Designing a minibinder for a riboflavin-specific deaminase/reductase

Our target is a riboflavin-specific deaminase/reductase from Leptospiraceae, possibly a single domain of the protein.

Target sequence: MNSLPNVSVNMAMTLDGKVSRPDGRWYGLSSRNDKKRMDEIRSKAEVLILGKNSILNDDPVVHLRYVDNVQDPRPVILVRSGTIPKDKKVFRFSKIPPLIFCLDENHHLIQENLSSCAQIVPISGNDLSPLKALKVLSEMGYREILLEGGPSLNDSFFRLNLVSRIYLTIVPFIIGKKDLPSITGGREEYLDFDLKKWNLISSETLENEIFLIYENEMFLRP

We start from this 63-residue minibinder: VSEDLTPEQRARLERIMALYLEYAREMYPDNPLFQEWLRQAPKMTVTEALKTLIRGVHRGFRP

In silico complex, binder last:
């Protein structure tokens, strides 16, 4: 109610910091242990925010497979332009209708296309700021928000200093290639990067993977 | 954050601050800590103003 919701980022990367193969995919790199950790992290989240391109390209299922008796996070989708096909899995397999944030410009189109399978919230103004989205989510009572990428979605939240926790898995591969994305994918540096020093909370190893939890020092809990 | 910011770099940080101010004015209009922040902000560097505003918003301007 009075504070911004907590935003966590969960990502896996190679030893050399890459979050995707050259073809843009992340297959065969994560262990079953990483998938179980992902479901455990999702089980703590009330909302999973997804970008339009992630849905179009990967057609993800937001369903917890490796944990029992836990609510799935509600999918929240940021759609800055156009719409999304109704046949995507996120609209068919979510127990609670996904929430779509859009702009006035595309609200009519999304309402016409998706009103039967999603709750639609237009955000006033000419941009779909993550901060405006978080304000609405907070007003709806959501306090625990999760991002799982892609790098551009993560960038939009990091650039606004909205992330309080990072869950990071390092997998035992080196992919190389200068232009492959890291956990963030923006074109510009964060000029204020030194205002958000990260504290290591936990490090664990299992079967050649390392799992890290960092928290943002700026948002230390009482 | 460098104190030798170009005009463009300063504008980038000020846009972040403006978004946070818009949020804070809407959510905490009469909050005593936010009102005190408003009184002190002109005396701060851009770096200090940004850091303290962001922290305030994330903590809900609570003691």
């Amino acid at each position: 109610m009075n504070s911004l919701p907590n935003v966590s980022v969960n990502m896996a990367m190679t030893l050399d910091g890459k979050v995707s193969r050259p073809d843009g995919r992340w297959y065969g790199l994560s262990s079953r242990n990483d998938k179980k950790r992902m479901d455990e992290i999702r089980s703590k989240a009330e909302v999973l925010i997804l970008g339009k391109n992630s849905i179009l390209n990967d057609d993800p299922v937001v369903h917890l497979r490796y944990v029992d008796n836990v609510q799935d996070p509600r999918p929240v989708i940021l759609v800055r332009s156009g719409t999304i096909p109704k046949d995507k899995k996120v609209f068919r397999f979510s127990k609670i209708p996904p929430l779509i944030f859009c702009l006035d410009e595309n609200h009519h189109l999304i309402q016409e296309n998706l009103s039967s399978c999603a709750q639609i919230v237009p955000i006033s103004g000419n941009d779909l700021s993550p901060l405006k989205a978080l304000k609405v989510l907070s007003e709806m009572g959501y306090r625990e928000i999760l991002l799982e990428g892609g790098p551009s979605l993560n960038d939009s939240f990091f650039r606004l200093n909205l992330v309080s926790r990072i869950y990071l898995t390092i997998v035992p591969f080196i992919i190389g290639k200068k232009d492959l994305p890291s956990i963030t994918g923006g074109r510009e540096e964060y000029l204020d990067f030194d205002l958000k020093k990260w504290n290591l909370i936990s490090s664990e190893t299992l079967e050649n993977e390392i799992f890290l939890i960092y928290e943002n020092e700026m948002f230390l809990r009482p | 954050v460098s104190e030798d910011l170009t005009p463009e770099q300063r504008a980038r940080l000020e846009r972040i601050m403006a978004l946070y101010l818009e949020y804070a004015r809407e959510m905490y209009p009469d909050n005593p800590l936010f009102q005190e922040w408003l009184r002190q902000a002109p005396k701060m560097t851009v770096t200090e103003a940004l850091k303290t505003l962001i922290r305030g918003v994330h903590r809900g301007f609570r003691p």

The site combines target leucines, including L4, L131, L160, L191 and L195, with a charged loop around E188 and D192 and a tail bearing M218 and F219. The binder meets it mainly through helices 1 and 3. Each variant is compared with the parent sequence, the best design so far. Every structure here, and every gain, loss or tie, is computed rather than measured.

1. Binder L19, in helix 1, rests against target L160. Is binding preserved in the L19E variant? Preserved and improved, the prediction says. Glutamate keeps the L160 contact and adds a hydrogen bond to target S129, so a polar side chain probably suits this edge of the site. Elsewhere, binder R55 bonds to the target's M218 backbone, while binder V1 loses its contacts. L19E joins the parent sequence.

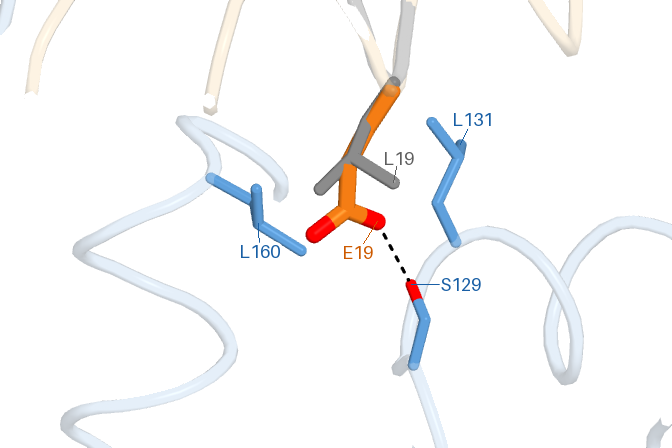
L19E beside target S129, L131 and L160, with the old side chain gray, the new one orange and target residues blue. Only one of the repeated predictions is pictured each time, with dashes for its possible hydrogen bonds; the text counts only contacts that most of the models share.

2. Binder I54, in helix 3, lies against target N161, M218 and F219. Is the predicted effect of I54L on affinity positive, negative, or null? Null. Leucine loses F219 but retains the other two, suggesting that a similarly sized hydrocarbon can serve here. We keep I54.

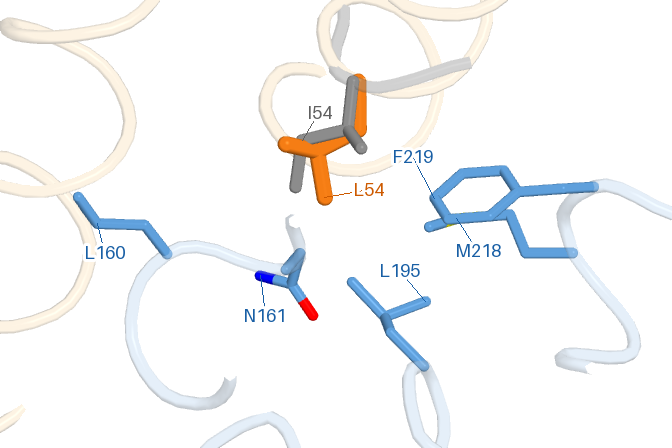
I54L with target N161, M218 and F219.

3. Binder V1, at the chain's tip, now has no lasting target contact. True or false: the V1M variant binds less tightly than the parent sequence. False; predicted binding is roughly equal. Methionine finds no steady partner either, which probably explains the tie, although binder E22 gains a salt bridge to target K132. V1 stays.

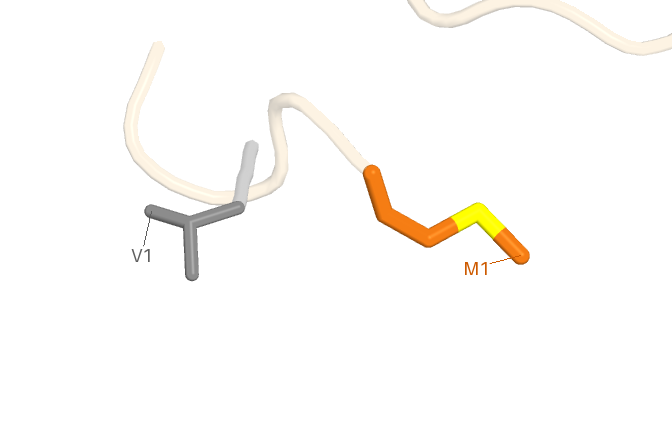
V1M, with the old binder laid onto the new pose and no target residue close enough to draw.

4. In helix 1, binder I16 touches target L160, while Y20 contacts L131 and L160 and hydrogen-bonds to the backbone at L160 and N161. What do I16L and Y20D together do to affinity? They lower it sharply in the model. L16 still meets L160, but D20 only grazes L131, and binder H58 loses its L4 packing and N161 bond. Replacing a large ring with a short acid among leucines is the likely cost, though neither mutation is tested alone. Both are discarded.

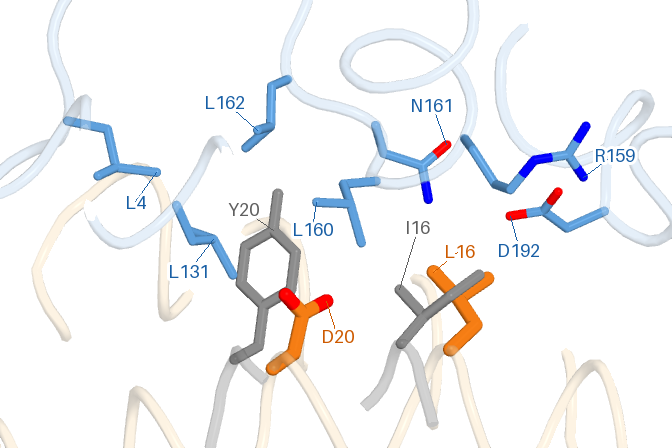
I16L and Y20D with target L131, L160 and N161.

5. Binder L13, in helix 1, lies against target L191 and D192; G60, in the closing loop, brushes N2 and S3. What is the expected effect of L13R with G60D? Greatly diminished binding. R13 bonds to the target's L191 backbone and pairs with D194, while D60 has no steady contact. Binder R12 loses its salt bridge to target E189, and I54 loses F219. Lost leucine packing or lost glycine flexibility could be responsible, but the contacts do not settle it. We keep neither.

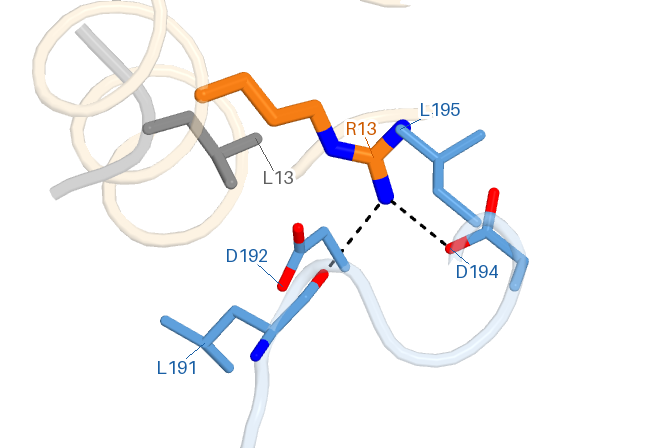
L13R with target L191, D192 and D194.

6. Binder H58, in helix 3, nestles against target L4, L162 and F219 and bonds to the N161 backbone. Is binding preserved with H58F? Yes, it is predicted to be essentially preserved. Phenylalanine keeps the same packing partners without the hydrogen bond, so the ring may matter more than its polarity. H58 remains.

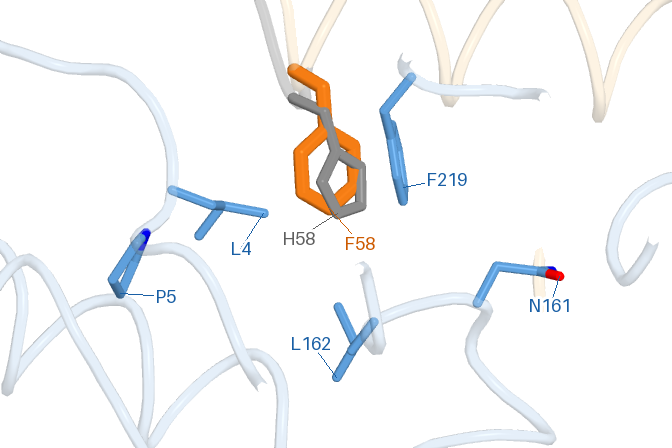
H58F with target L4, N161, L162 and F219.

7. Binder R12, in helix 1, forms salt bridges with target E188 and E189 and touches L191. Is the computed effect of R12Y positive, negative, or null? Positive. Tyrosine lies along target Y190, L191 and D192 and hydrogen-bonds to R159 and D192. Binder E8 gains contact with L191 as L13 loses it. A ring with a polar tip seems to fit this loop better, and it also removes a positive charge near R159. R12Y enters the parent sequence.

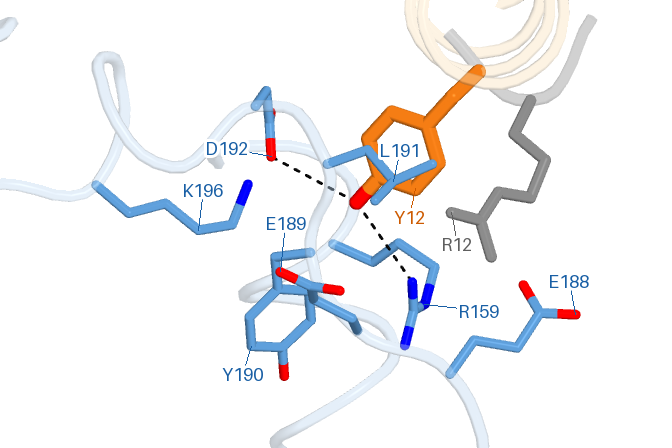
R12Y with target R159, E188, E189, Y190, L191 and D192.

8. In helix 3, binder V57 touches target L4 and shares a backbone hydrogen bond with it; R59 skims S3, F219, L220 and R221. True or false: the variant with V57K and R59M binds less tightly than the parent sequence. True, and by a large predicted margin. K57 still touches L4 but loses the bond, and M59 makes only glancing contact. Binder Y20 and H58 lose their bonds to target N161, and Y23 loses L131. A charge beside L4 may unsettle this region, but we cannot separate the mutations. Both are dropped.

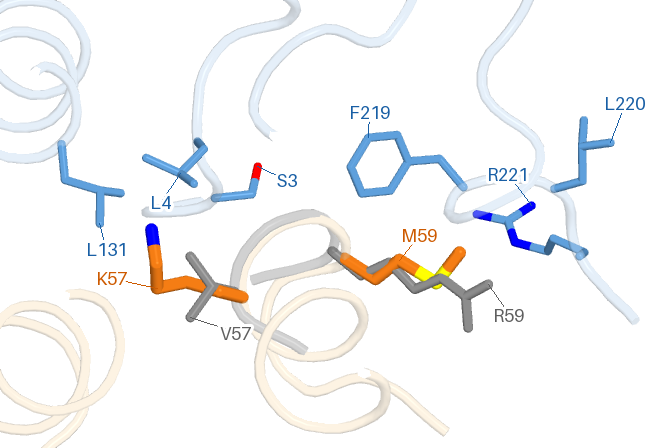
V57K and R59M with target S3, L4, F219 and R221.

9. Return to binder H58, with its ring against target L4, L162 and F219. What does H58E do to affinity? It lowers it, according to the model. Glutamate scarcely reaches S3 and L4, and binder I54 loses target M218. Since phenylalanine is tolerated, we can infer that this hydrophobic patch prefers a ring to an acid. We keep histidine.

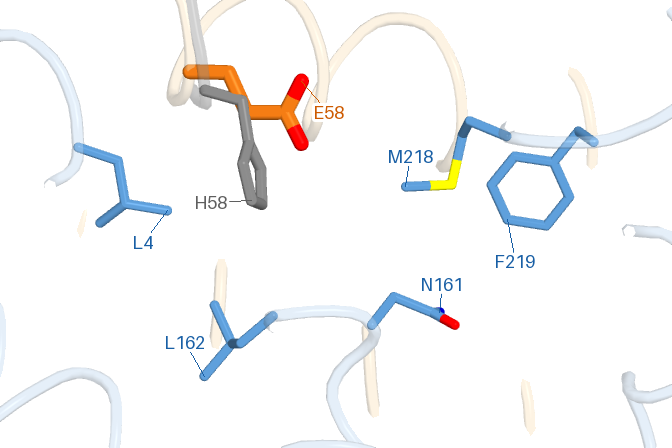
H58E with target L4, L162 and F219.

10. Binder E19 bonds to target S129 and touches L160; Y28, in the loop after helix 1, touches N2 and bonds to its backbone. What should we expect from E19K with Y28F? No appreciable effect on binding. K19 trades its contacts for a salt bridge with target D127, and F28 meets N2 without the bond. Position 19 may find a polar partner with either charge, though opposing effects could cancel. Neither mutation is adopted.

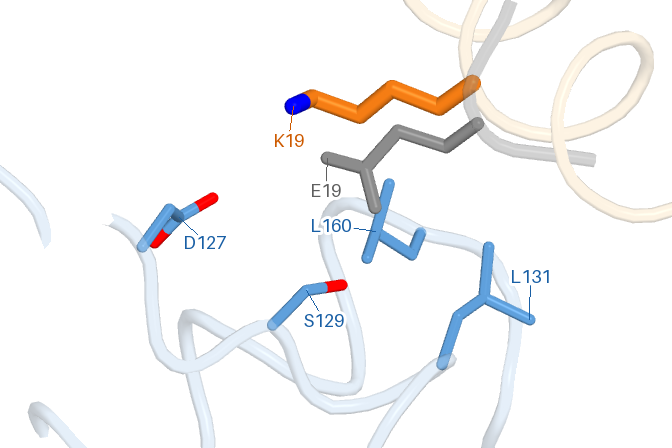
E19K with target D127, S129 and L160.

11. Binder R15, in helix 1, only brushes target E188. Is binding preserved with R15K? Yes, the prediction is essentially unchanged. Lysine has no steady contact, and arginine probably had little to lose. R15 stays.

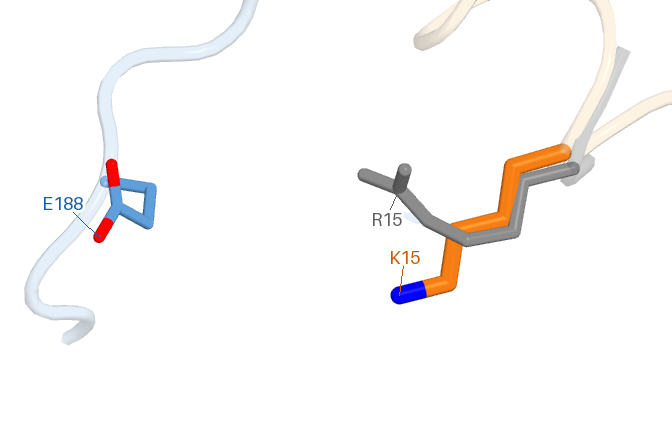
R15K near target E188.

12. Binder R62, in the closing loop, grazes target N2. Is the modelled effect of R62K positive, negative, or null? Null. Lysine grazes the target's M1, which binder M27 now also touches. Swapping similar charges at the fringe apparently matters little, and the parent sequence stands.

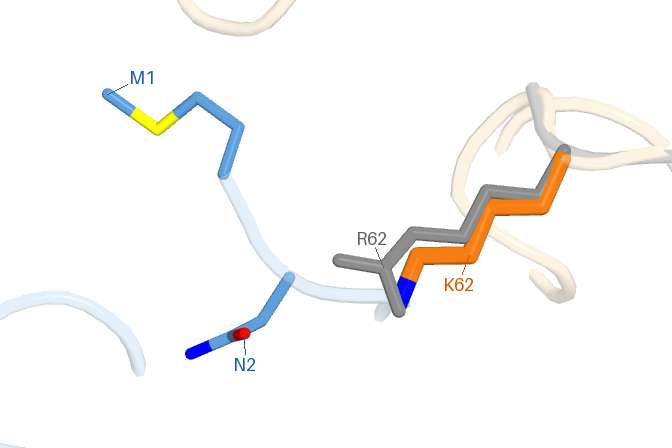
R62K near target M1 and N2.

13. Binder I16 leans on target L160. True or false: the I16Q variant binds less tightly than the parent sequence. False; computed binding is about equal. Glutamine keeps L160 and bonds to target N161 and D192, but binder Y12 loses its bond to R159, Y20 its bond to N161, and Q9 its L191 contact. Gains and losses plausibly balance. We retain I16.

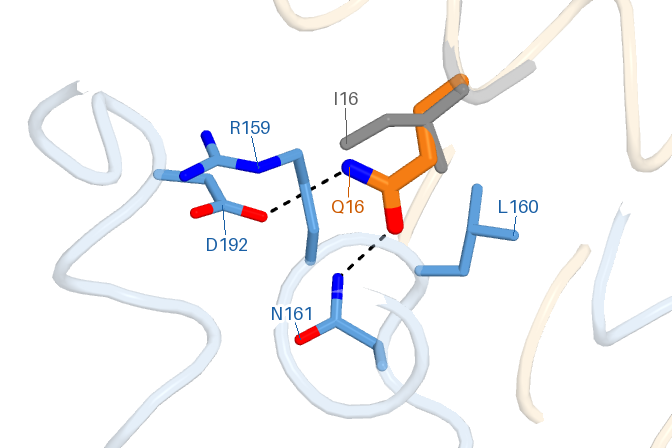
I16Q with target R159, L160, N161 and D192.

14. Consider binder R15 again, with its faint touch on target E188. What does R15A do to affinity? Nothing meaningful; predicted affinity holds steady. Alanine makes no lasting contact, suggesting that neither length nor charge is needed here. It is not carried forward.

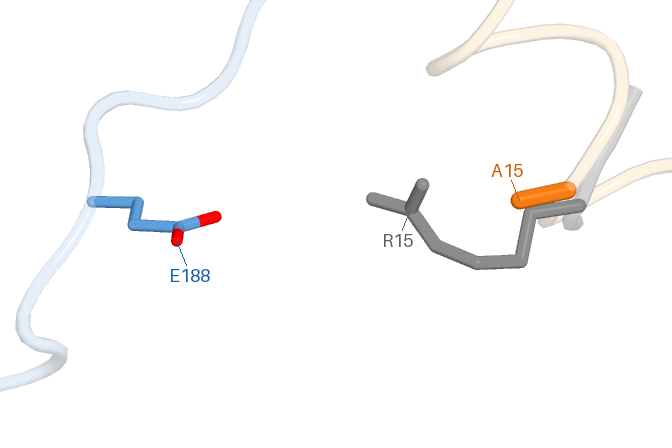
R15A near target E188.

15. Binder R15 brushes target E188, and I16 meets L160. What is the expected effect of R15T with I16M? Essentially none. T15 has no steady partner, while M16 maintains the L160 contact. Position 16 seems to accept several side chains that reach this leucine, which further points to Y20D as the trouble in variant 4. The parent sequence is unchanged.

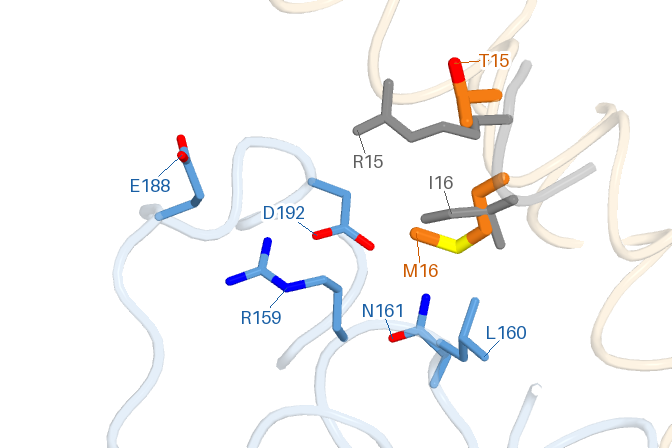
R15T and I16M with target L160 and E188.

16. Binder R59 skims target S3, F219, L220 and R221, and R62 grazes N2. Is binding preserved with R59W and R62Q? It is predicted to be preserved and improved. W59 settles against F219 and R221, while Q62 still only grazes N2. Binder R55 gains a bond to the target's L220 backbone; H58 gains a backbone bond with L4 but loses its L4 and L162 packing and its N161 bond. Tryptophan's broad face is the likelier contributor, though neither mutation is isolated. Both are kept.

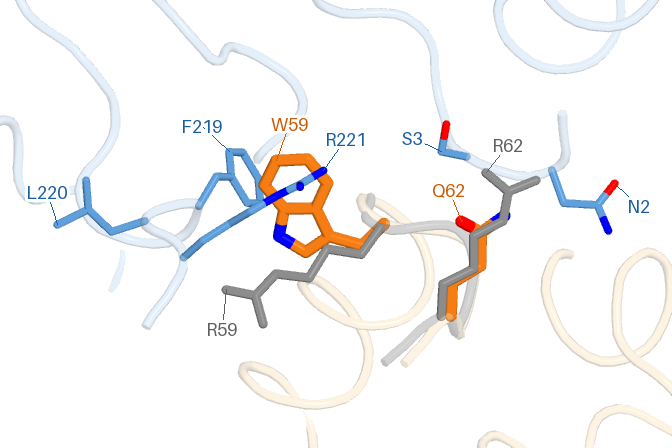
R59W and R62Q with target N2, F219 and R221.

The best design carries R12Y, L19E, R59W and R62Q. Its modelled interface is confident, and it is predicted to bind far better than the starting design.

Final sequence: VSEDLTPEQRAYLERIMAEYLEYAREMYPDNPLFQEWLRQAPKMTVTEALKTLIRGVHWGFQP

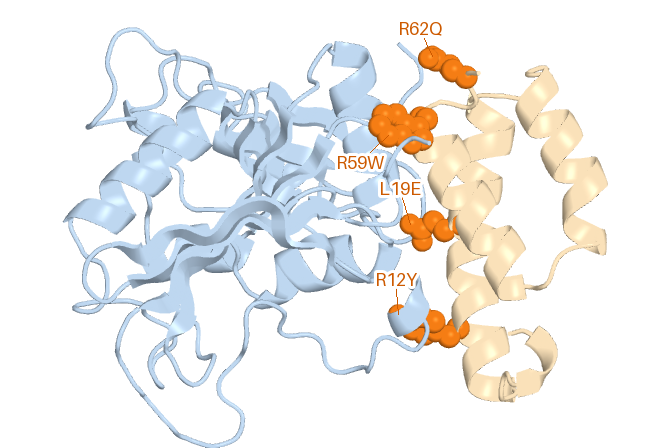
The final complex, target pale blue and binder pale orange, with side chains that differ from the start as orange spheres.

What, then, does this target want? Along binder helix 1, the predictions favor tyrosine at 12 against the target's Y190–D192 loop, a side chain at 16 that reaches L160, and a polar residue at 19. They also support keeping Y20 against target L131, with Y23 and E26 beside it meeting K135. Along helix 3, they favor isoleucine or leucine at 54, a ring at 58 against target F219, and probably tryptophan at 59 against F219 and R221. Binder positions 1, 15 and 62 appear tolerant.

The predictions disfavor an acid at binder position 58 and, on evidence from paired mutations only, charges at 13, 20, 57 and 60. Additional salt bridges or hydrogen bonds do not assure a predicted gain, so preserve the coverage of the target's hydrophobic patches and add polar contacts around their edges.